How does a binder grip a helical surface where greasy side chains lie among charged ones? Covering the nonpolar groups releases ordered water, but any charge buried along the way needs a partner to replace the water it loses. This is the problem posed by our target, the TPR repeat-containing protein associated with Hsp90, from Kluyveromyces.

Target sequence: MNKFEEFKAKGNNCFKQGQYNEAVECYKEAIKQDPTNPVGYSNCAMALIKLDNFDSASQMCKRGLFYVNDTNDANKKIAEKLKWRLDVCTENMKDGLIPVEIFEVDKLPEQYRDL

Starting binder, a nanobody: QVQLVESGGGLVQAGDSLRLSCAASGRDISRYPIGWFRQALGKEREFVAVIGGSDLIPYYTDSVKGRFTISRDNAKNTVYLQMNSLKPEDTAVYYCARGYGTSLRFYAEDYNYAYWGQGTQVTVSS

Predicted starting complex, target first:
């Protein structure tokens, strides 16, 4: 099992036990091992959602979407998860008066910066 | 804030029916999926049924299809689970929960739900 899978598995175990702060730290370690793998960002975002940290979760979703591609059914599934979780974050941030989500251009993946 | 309260549980015999209610207070839940989950003693919580917000499309786990019916009354801000032909294996604490998002996606995973009720016990004796 490579190090990405080790940290992801540890994070999943923490998540299942309701230890969401610990899960976030494990998923961040997994991301360090494979920063272009969108799965780490997706799992981290879900743990942050459980912590009601929708701002950080939305950032993880956006970072994960930068690396996702639609070349097969597994990649399409991770893209769907990230998009759904980003929508969850957006909806929950709108229910609060603050913060209004502001999408900064310099934080966008390169394919979105020229709008 | 959303608060969900389950009611309608009880002790019944195999073959009996029960109707569970999930009443919401606080914010309007009409746009959100509402799911029912159950947890038997010593087991993990499992998906039972869900009903969509605006489309009202229901989905059920296989073991309850044809026996359970989920419905919603938005005027009362309440979701119902009609449980017919109850079996001893249906014995569990039943929980309702609101989905995190308005889209009916990934509904079988309990971690995609927020605002859980306290649960209502259903016991089916043979």
């Amino acid at each position: 099992m490579n190090k990405f899978e080790e940290f992801k598995a540890k994070g999943n175990n923490c998540f299942k036990q309701g230890q969401y702060n610990e899960a976030v730290e494990c998923y961040k370690e997994a991301i360090k091992q494979d920063p272009t793998n969108p799965v780490g960002y997706s799992n981290c975002a879900m743990a942050l959602i459980k912590l009601d940290n929708f701002d950080s979760a939305s950032q993880m979703c956006k970072r994960g979407l930068f690396y996702v591609n639609d070349t097969n059914d597994a990649n399409k599934k991770i893209a769907e998860k990230l998009k759904w979780r980003l929508d969850v974050c957006t909806e929950n941030m709108k229910d609060g008066l603050i913060p209004v989500e502001i999408f900064e251009v310099d934080k966008l993946p390169e394919q979105y910066r020229d709008l | 804030q959303v608060q969900l309260v389950e009611s309608g549980g009880g002790l019944v015999q195999a073959g009996d029916s029960l109707r569970l209610s999930c009443a919401a207070s606080g914010r309007d839940i009409s746009r959100y999926p509402i799911g029912w989950f159950r947890q038997a003693l010593g087991k993990e919580r499992e998906f039972v049924a869900v009903i969509g917000g605006s489309d009202l499309i229901p989905y059920y786990t296989d073991s309850v299809k044809g026996r359970f019916t989920i419905s919603r009354d938005n005027a009362k801000n309440t979701v119902y689970l009609q449980m017919n032909s109850l079996k001893p294996e249906d014995t569990a604490v039943y929980y309702c929960a609101r989905g995190y998002g308005t889209s009916l996606r990934f509904y079988a995973e309990d971690y995609n739900y927020a605002y859980w009720g306290q649960g209502t016990q259903v016991t089916v004796s043979s």

All the structures and binding outcomes here are computed, and none is measured. Residues are numbered sequentially along each chain, without an antibody numbering scheme.

At the outset, the binder's CDR3 loop lies against target residues including F15, M46, I49, W84 and V88, with K50, E80, K81 and E91 among them. Binder framework residue E44 also forms a salt bridge with target K16. Each step alters the parent sequence, meaning the best design so far, and is judged against it.

## Step 1: I57K+R105G

Binder I57, in CDR2, has no lasting contact with the target, while R105, in CDR3, rests on target W84. Is I57K+R105G predicted to weaken or strengthen the association?

Prediction: It strengthens it, and both changes are kept. K57 still has no steady partner, and G105 only grazes W84. Removing an arginine near a lysine-rich surface, or freeing the loop's backbone, may help, but neither change can be credited alone.

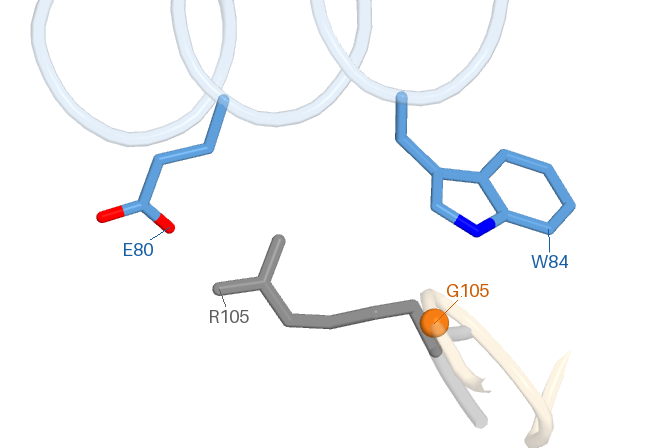
R105G beside target E80 and W84, with the old side chain in gray, the new in orange and target residues in blue. The close-ups each come from a single predicted structure, whose polar contacts are dashed; the text follows the consensus of the predictions, so the two can differ.

## Step 2: G99L

Binder G99, in CDR3, makes no steady contact. Is my colleague right to expect G99L to bind more poorly than the parent sequence?

Prediction: No, it binds more strongly, and L99 is carried forward. The leucine settles against target W84, while the binder shifts and its Y100 loses a backbone hydrogen bond to target N92. Covering more of the tryptophan's nonpolar ring probably outweighs that loss.

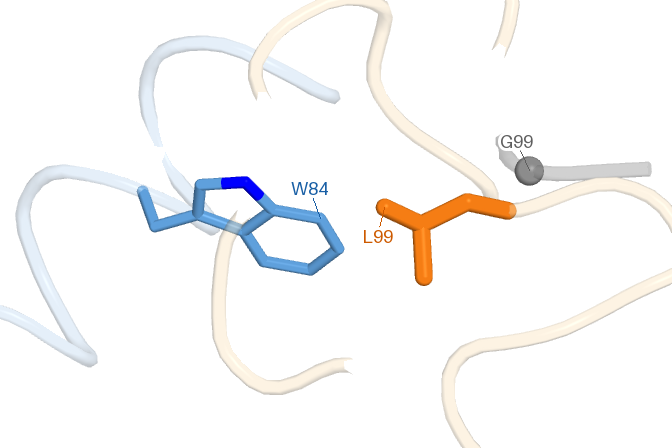
G99L beside target W84.

## Step 3: Y100F+Y111F

In the binder's CDR3, Y100 lies against target M46, I49, K50 and V88. Binder Y111 touches target F15 and M46 and makes a backbone hydrogen bond to K50. Where does Y100F+Y111F stand relative to the parent sequence in modelled binding?

Prediction: Far behind it. Both phenylalanines keep those contacts, although the binder shifts. Only the hydroxyl groups are gone, and the contacts do not explain so large a loss.

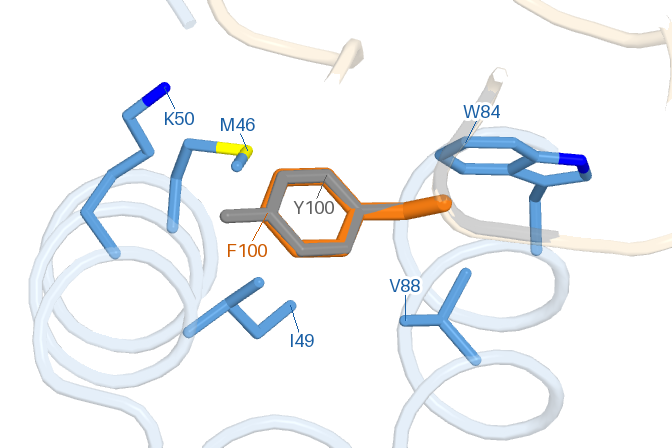
Y100F among target M46, I49, K50, W84 and V88, with the old binder overlaid on the new pose.

## Step 4: Y100F

Now Y100F comes alone, altering the ring that meets target M46, I49, K50 and V88. Which word fits its expected binding, stronger or weaker?

Prediction: Weaker. The binder moves, yet F100 touches the same residues. The hydroxyl seems to matter in a way the contacts do not reveal. Since the loss is smaller than in step 3, Y111F probably adds harm of its own in that pair.

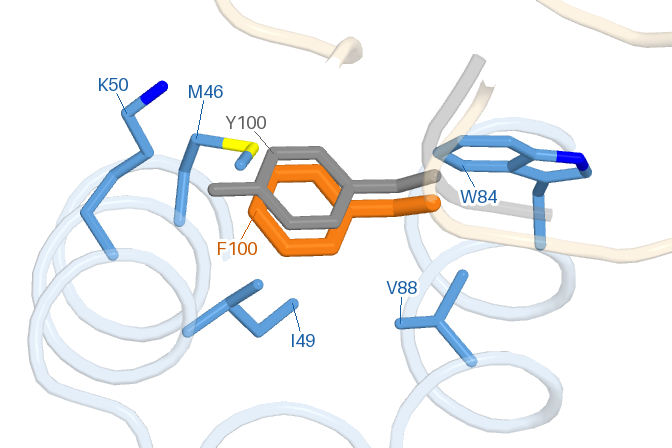
Y100F with target M46, I49, K50, W84 and V88.

## Step 5: S103G+N112D

Both of these CDR3 residues meet target W84, S103 through hydrogen bonds and N112 through packing. In the model, does S103G+N112D undermine what the parent sequence does well?

Prediction: Yes, severely, and the binder can no longer be placed reliably. Glycine may loosen the loop, and aspartate may be costly to bury beside tryptophan, but their effects cannot be separated.

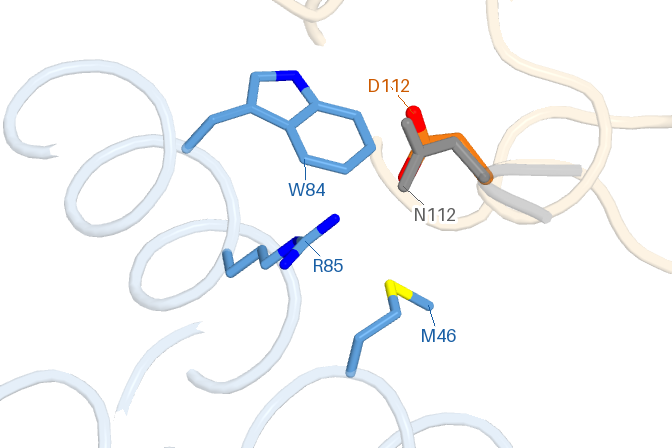
N112D with target M46, W84 and R85.

## Step 6: F106I+Y113F

Binder F106 lies along target K77, E80, K81 and W84, and Y113, also in CDR3, makes a backbone hydrogen bond to target K50. Should we expect F106I+Y113F to weaken or strengthen the association?

Prediction: It weakens it greatly, leaving no trustworthy bound arrangement. A branched isoleucine may fit the lysines' hydrocarbon stems less well than a flat ring does, though the missing Y113 hydroxyl could also contribute.

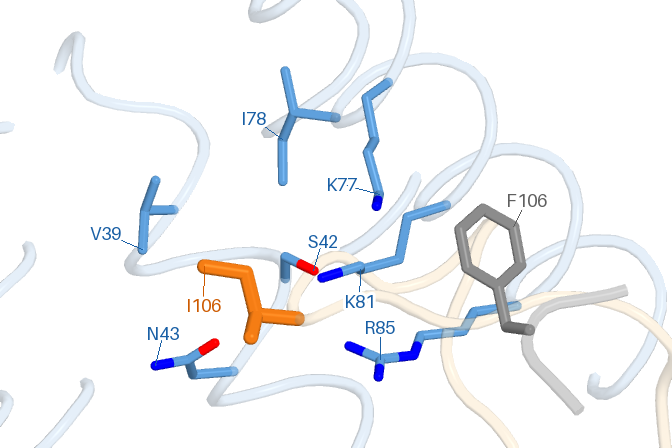
F106I overlaid on the earlier design's pose, near target residues including K77, I78, K81 and R85.

## Step 7: Y100D+Y113S

Binder Y100 covers the target patch around M46, I49 and V88, and Y113 has its backbone hydrogen bond to target K50. A colleague expects Y100D+Y113S to bind more poorly than the parent sequence. Would you agree?

Prediction: Yes, it binds far more poorly, and no dependable pose emerges. Aspartate would bring a charge onto a largely nonpolar patch, a plausible penalty, but the ring at 113 disappears too.

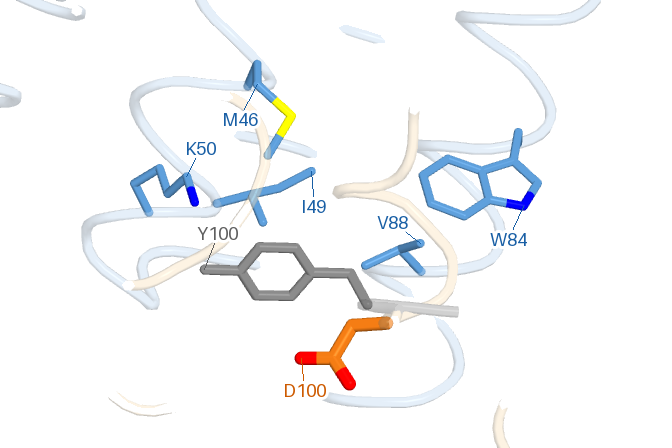
Y100D placed on the earlier design's pose, with target M46, I49, K50, W84 and V88.

## Step 8: Y100D+F106D

Aspartate now replaces both binder Y100, on the target's M46 patch, and F106, beside target K77 and K81. Where does Y100D+F106D stand against the parent sequence in computed binding?

Prediction: Far behind, with the binder's position uncertain. Nearby lysines might seem to invite acids, but any attraction apparently fails to repay the loss of aromatic packing.

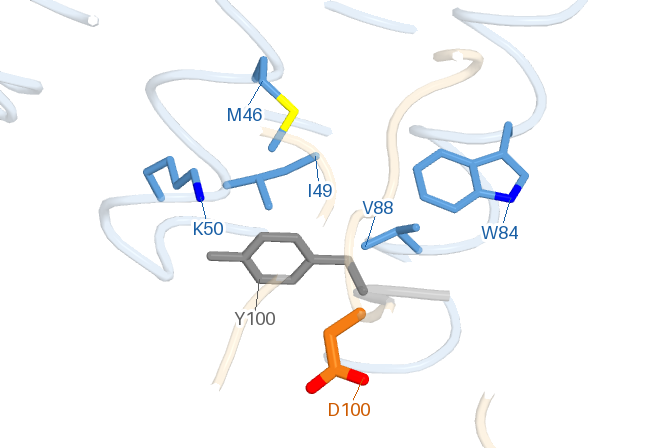
Y100D superimposed on the earlier design's pose, beside target M46, I49, K50, W84 and V88.

## Step 9: Y100V

Y100V puts a small, branched, nonpolar side chain where tyrosine reaches target M46, I49, K50 and V88. Is the predicted binding stronger or weaker?

Prediction: Weaker. V100 keeps M46, I49 and V88 but trades K50 for W84. As the pose adjusts, binder N112 gains a hydrogen bond to target R85, and binder Y111 leaves target M46. Nonpolar character alone seems insufficient here, and valine may lack the reach.

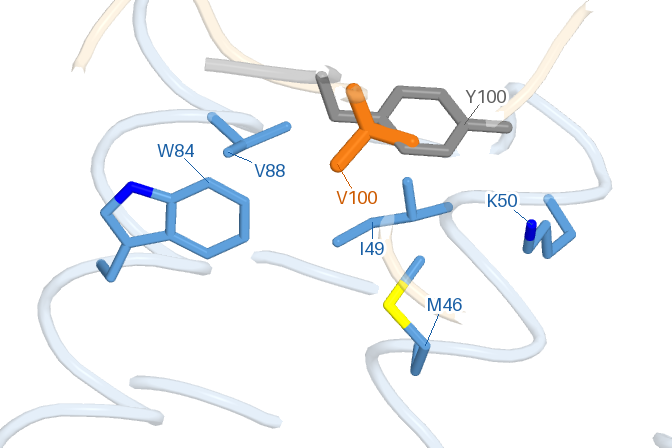
Y100V among target M46, I49, K50, W84 and V88.

## Step 10: G101A+F106H

In CDR3, G101 only brushes target W84, V88 and E91, while F106 rests on target K77, E80, K81 and W84. Is G101A+F106H expected to undermine the parent sequence's hold?

Prediction: Yes, it undermines it. A101 now packs against W84 and V88, but H106 retains only K81 and W84. The smaller, more polar ring may lose more than the added methyl gains, or the loop may need glycine's flexibility.

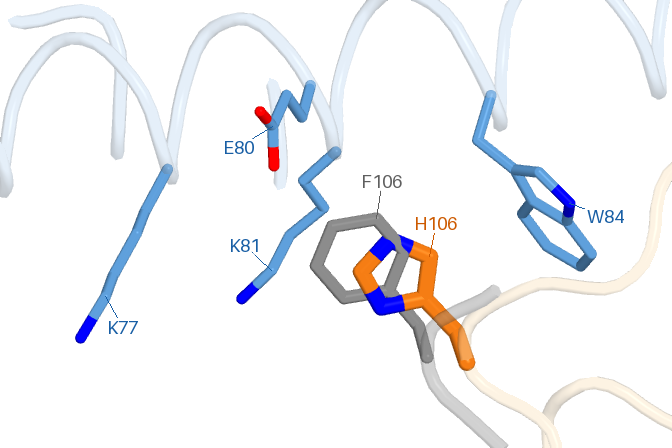
F106H with target K77, E80, K81 and W84.

## Step 11: Y111Q

Binder Y111 contacts target F15 and M46 and has a backbone hydrogen bond to K50. Does Y111Q weaken or strengthen the modelled association?

Prediction: It does neither, so the parent sequence stays. Q111 keeps F15 and the backbone bond but loses M46. The binder shifts, its E109 forming a salt bridge with target K81 and its N112 a hydrogen bond with target R85. These polar gains may offset the lost packing.

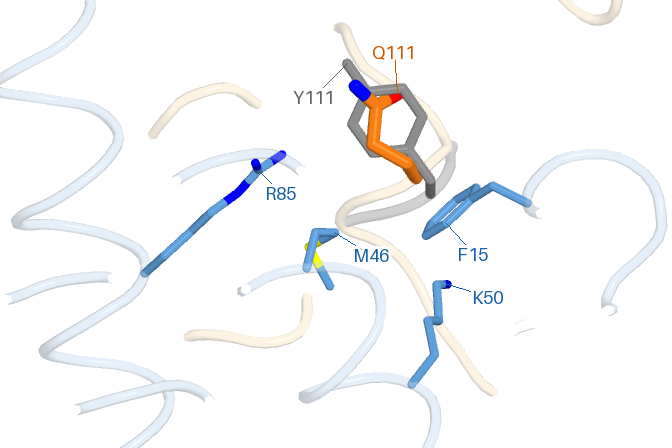
Y111Q with target F15, M46, K50 and R85.

## Step 12: G105Y

Binder G105 makes only glancing contact with target W84. Is it true, as my colleague suspects, that G105Y is predicted to bind more poorly than the parent sequence?

Prediction: No, binding is comparable, and the change is not kept. Y105 leans on W84, and in the altered pose binder R31 forms a salt bridge with target E91, while binder T102 loses its hold on that glutamate. One set of contacts appears to be exchanged for another of similar worth.

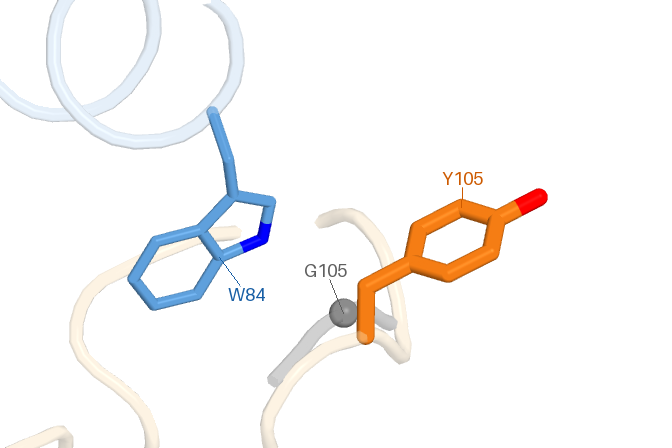
G105Y beside target W84.

## Step 13: Y100M+Y111W

Binder Y100 meets target M46, I49, K50 and V88, and Y111 meets target F15, M46 and K50. Where would you place Y100M+Y111W relative to the parent sequence in predicted binding?

Prediction: Level with it, so both tyrosines stay. M100 exchanges K50 for W84, and W111 preserves the old packing and backbone bond. A long, flexible methionine may fill the patch adequately, or tryptophan may compensate for a loss at 100.

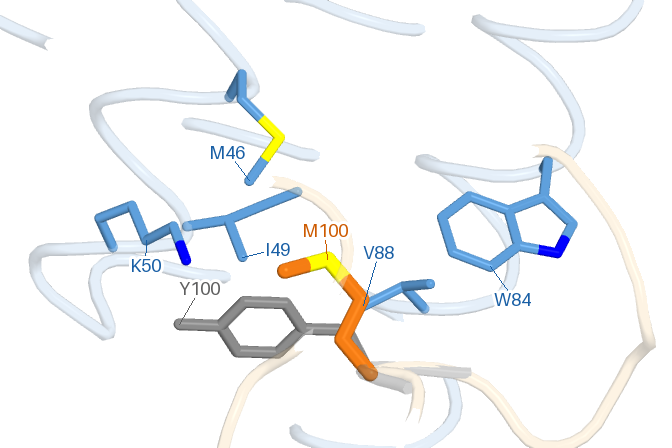
Y100M among target M46, I49, K50, W84 and V88.

## Step 14: T102I

Binder T102, in CDR3, packs against target E91 and hydrogen bonds to it through both backbone and side chain. Which word suits the computed binding of T102I, stronger or weaker?

Prediction: Neither; it is about equal, and T102 remains. Isoleucine loses the side-chain bond but keeps the rest. The binder repositions so that its R98 and the backbone of Y100 hydrogen bond to target N92, perhaps making up the difference.

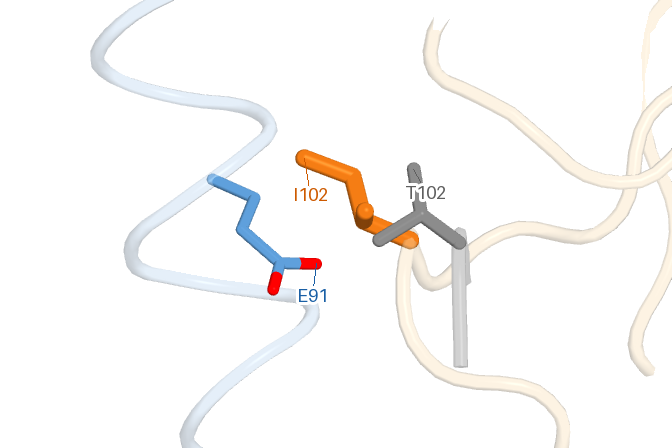
T102I beside target E91.

## Step 15: S103R+L104P

Binder S103 hydrogen bonds to target W84, which its CDR3 neighbor L104 scarcely reaches. Is S103R+L104P predicted to undermine what the parent sequence achieves?

Prediction: No, it builds on it, and both changes are carried forward. R103 gives up serine's side-chain bond but keeps the backbone one, lies against W84 and forms a salt bridge with target D87. Arginine plausibly suits this spot, offering a hydrocarbon stem to the ring and a positive tip to the acid. P104 still hardly meets W84 but may stiffen the loop, so the credit cannot be assigned.

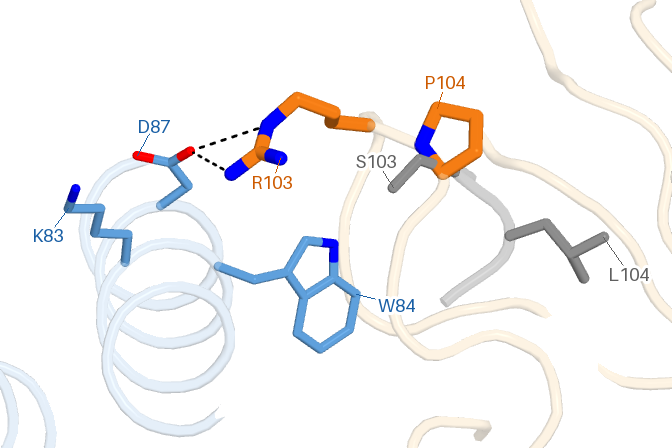
S103R+L104P with target K83, W84 and D87.

## Step 16: Y100L+Y111N

Binder Y100 still covers target M46, I49, K50 and V88, and Y111 still touches target F15, M46 and K50. Would Y100L+Y111N weaken or strengthen the predicted association?

Prediction: It weakens it. L100 retains only V88, and N111 keeps F15 and the backbone bond to K50. Binder E109 gains a salt bridge with target K81, but this apparently cannot make up for the packing lost around M46 and I49.

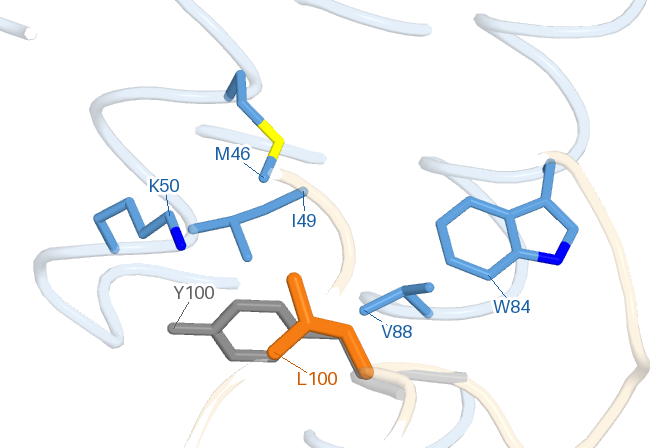
Y100L with target M46, I49, K50, W84 and V88.

## Step 17: D28G+Y107P

Binder D28, in CDR1, sits near the like charge of target D95, while Y107, in CDR3, has no steady contact. My colleague expects D28G+Y107P to bind more poorly than the parent sequence. What is your opinion?

Prediction: It binds more strongly, and both changes are kept. Neither new residue has a lasting target contact, and binder F106 comes away from target W84. Relief of charge repulsion is a plausible reason, as is proline restraining the loop, but this step isolates neither.

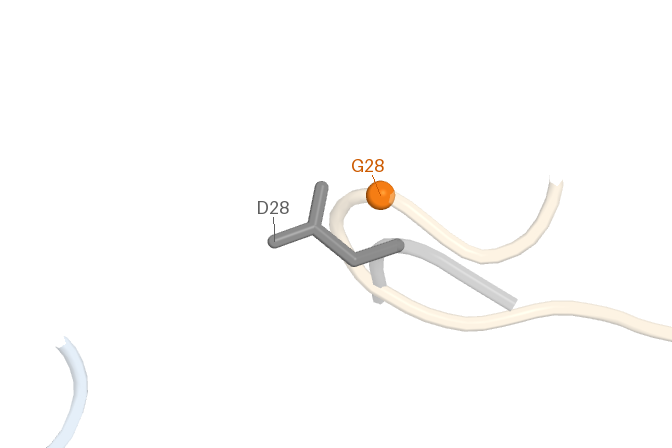
D28G in the binder, with no target residue near enough to be drawn.

## What this target wants

The best design is the one from step 17, carrying D28G+I57K+G99L+S103R+L104P+R105G+Y107P. It is predicted to bind far better than the starting nanobody, and its interface is modelled with confidence.

Final sequence: QVQLVESGGGLVQAGDSLRLSCAASGRGISRYPIGWFRQALGKEREFVAVIGGSDLKPYYTDSVKGRFTISRDNAKNTVYLQMNSLKPEDTAVYYCARLYGTRPGFPAEDYNYAYWGQGTQVTVSS

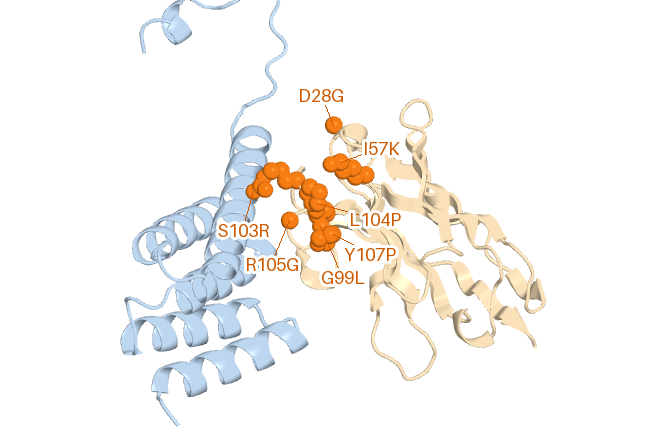
The whole final complex, with the target in pale blue, the binder in pale orange and side chains that differ from the start as orange spheres.

The predictions favor a CDR3 that surrounds target W84, here with binder L99, R103 and N112. Leucine at 99 is the only improvement isolated as a single change. The other gains come in pairs, and they suggest a long positive side chain at 103 to reach target D87, no acid facing target D95, and prolines at loop positions with little target contact.

They also favor tyrosine at binder position 100, spread over target M46, I49, K50 and V88. Phenylalanine and valine fall short there, and methionine keeps pace in its one pairing, with W111. Phenylalanine is preferred at 106, along target K77, E80 and K81, although its replacements all come with a second change.

Other binder positions allow more choice. Position 111 accepts glutamine, which keeps the contact with target F15 and the backbone bond to K50. Position 102 accepts threonine or isoleucine against target E91, and 105 accepts glycine or tyrosine.

The designs to avoid, on these predictions, put aspartate on the packing positions 100, 106 or 112, each seen only in paired changes, or strip the hydroxyls from both Y100 and Y111. What the predictions reward is keeping the nonpolar surface covered and placing charge where an opposite charge can meet it.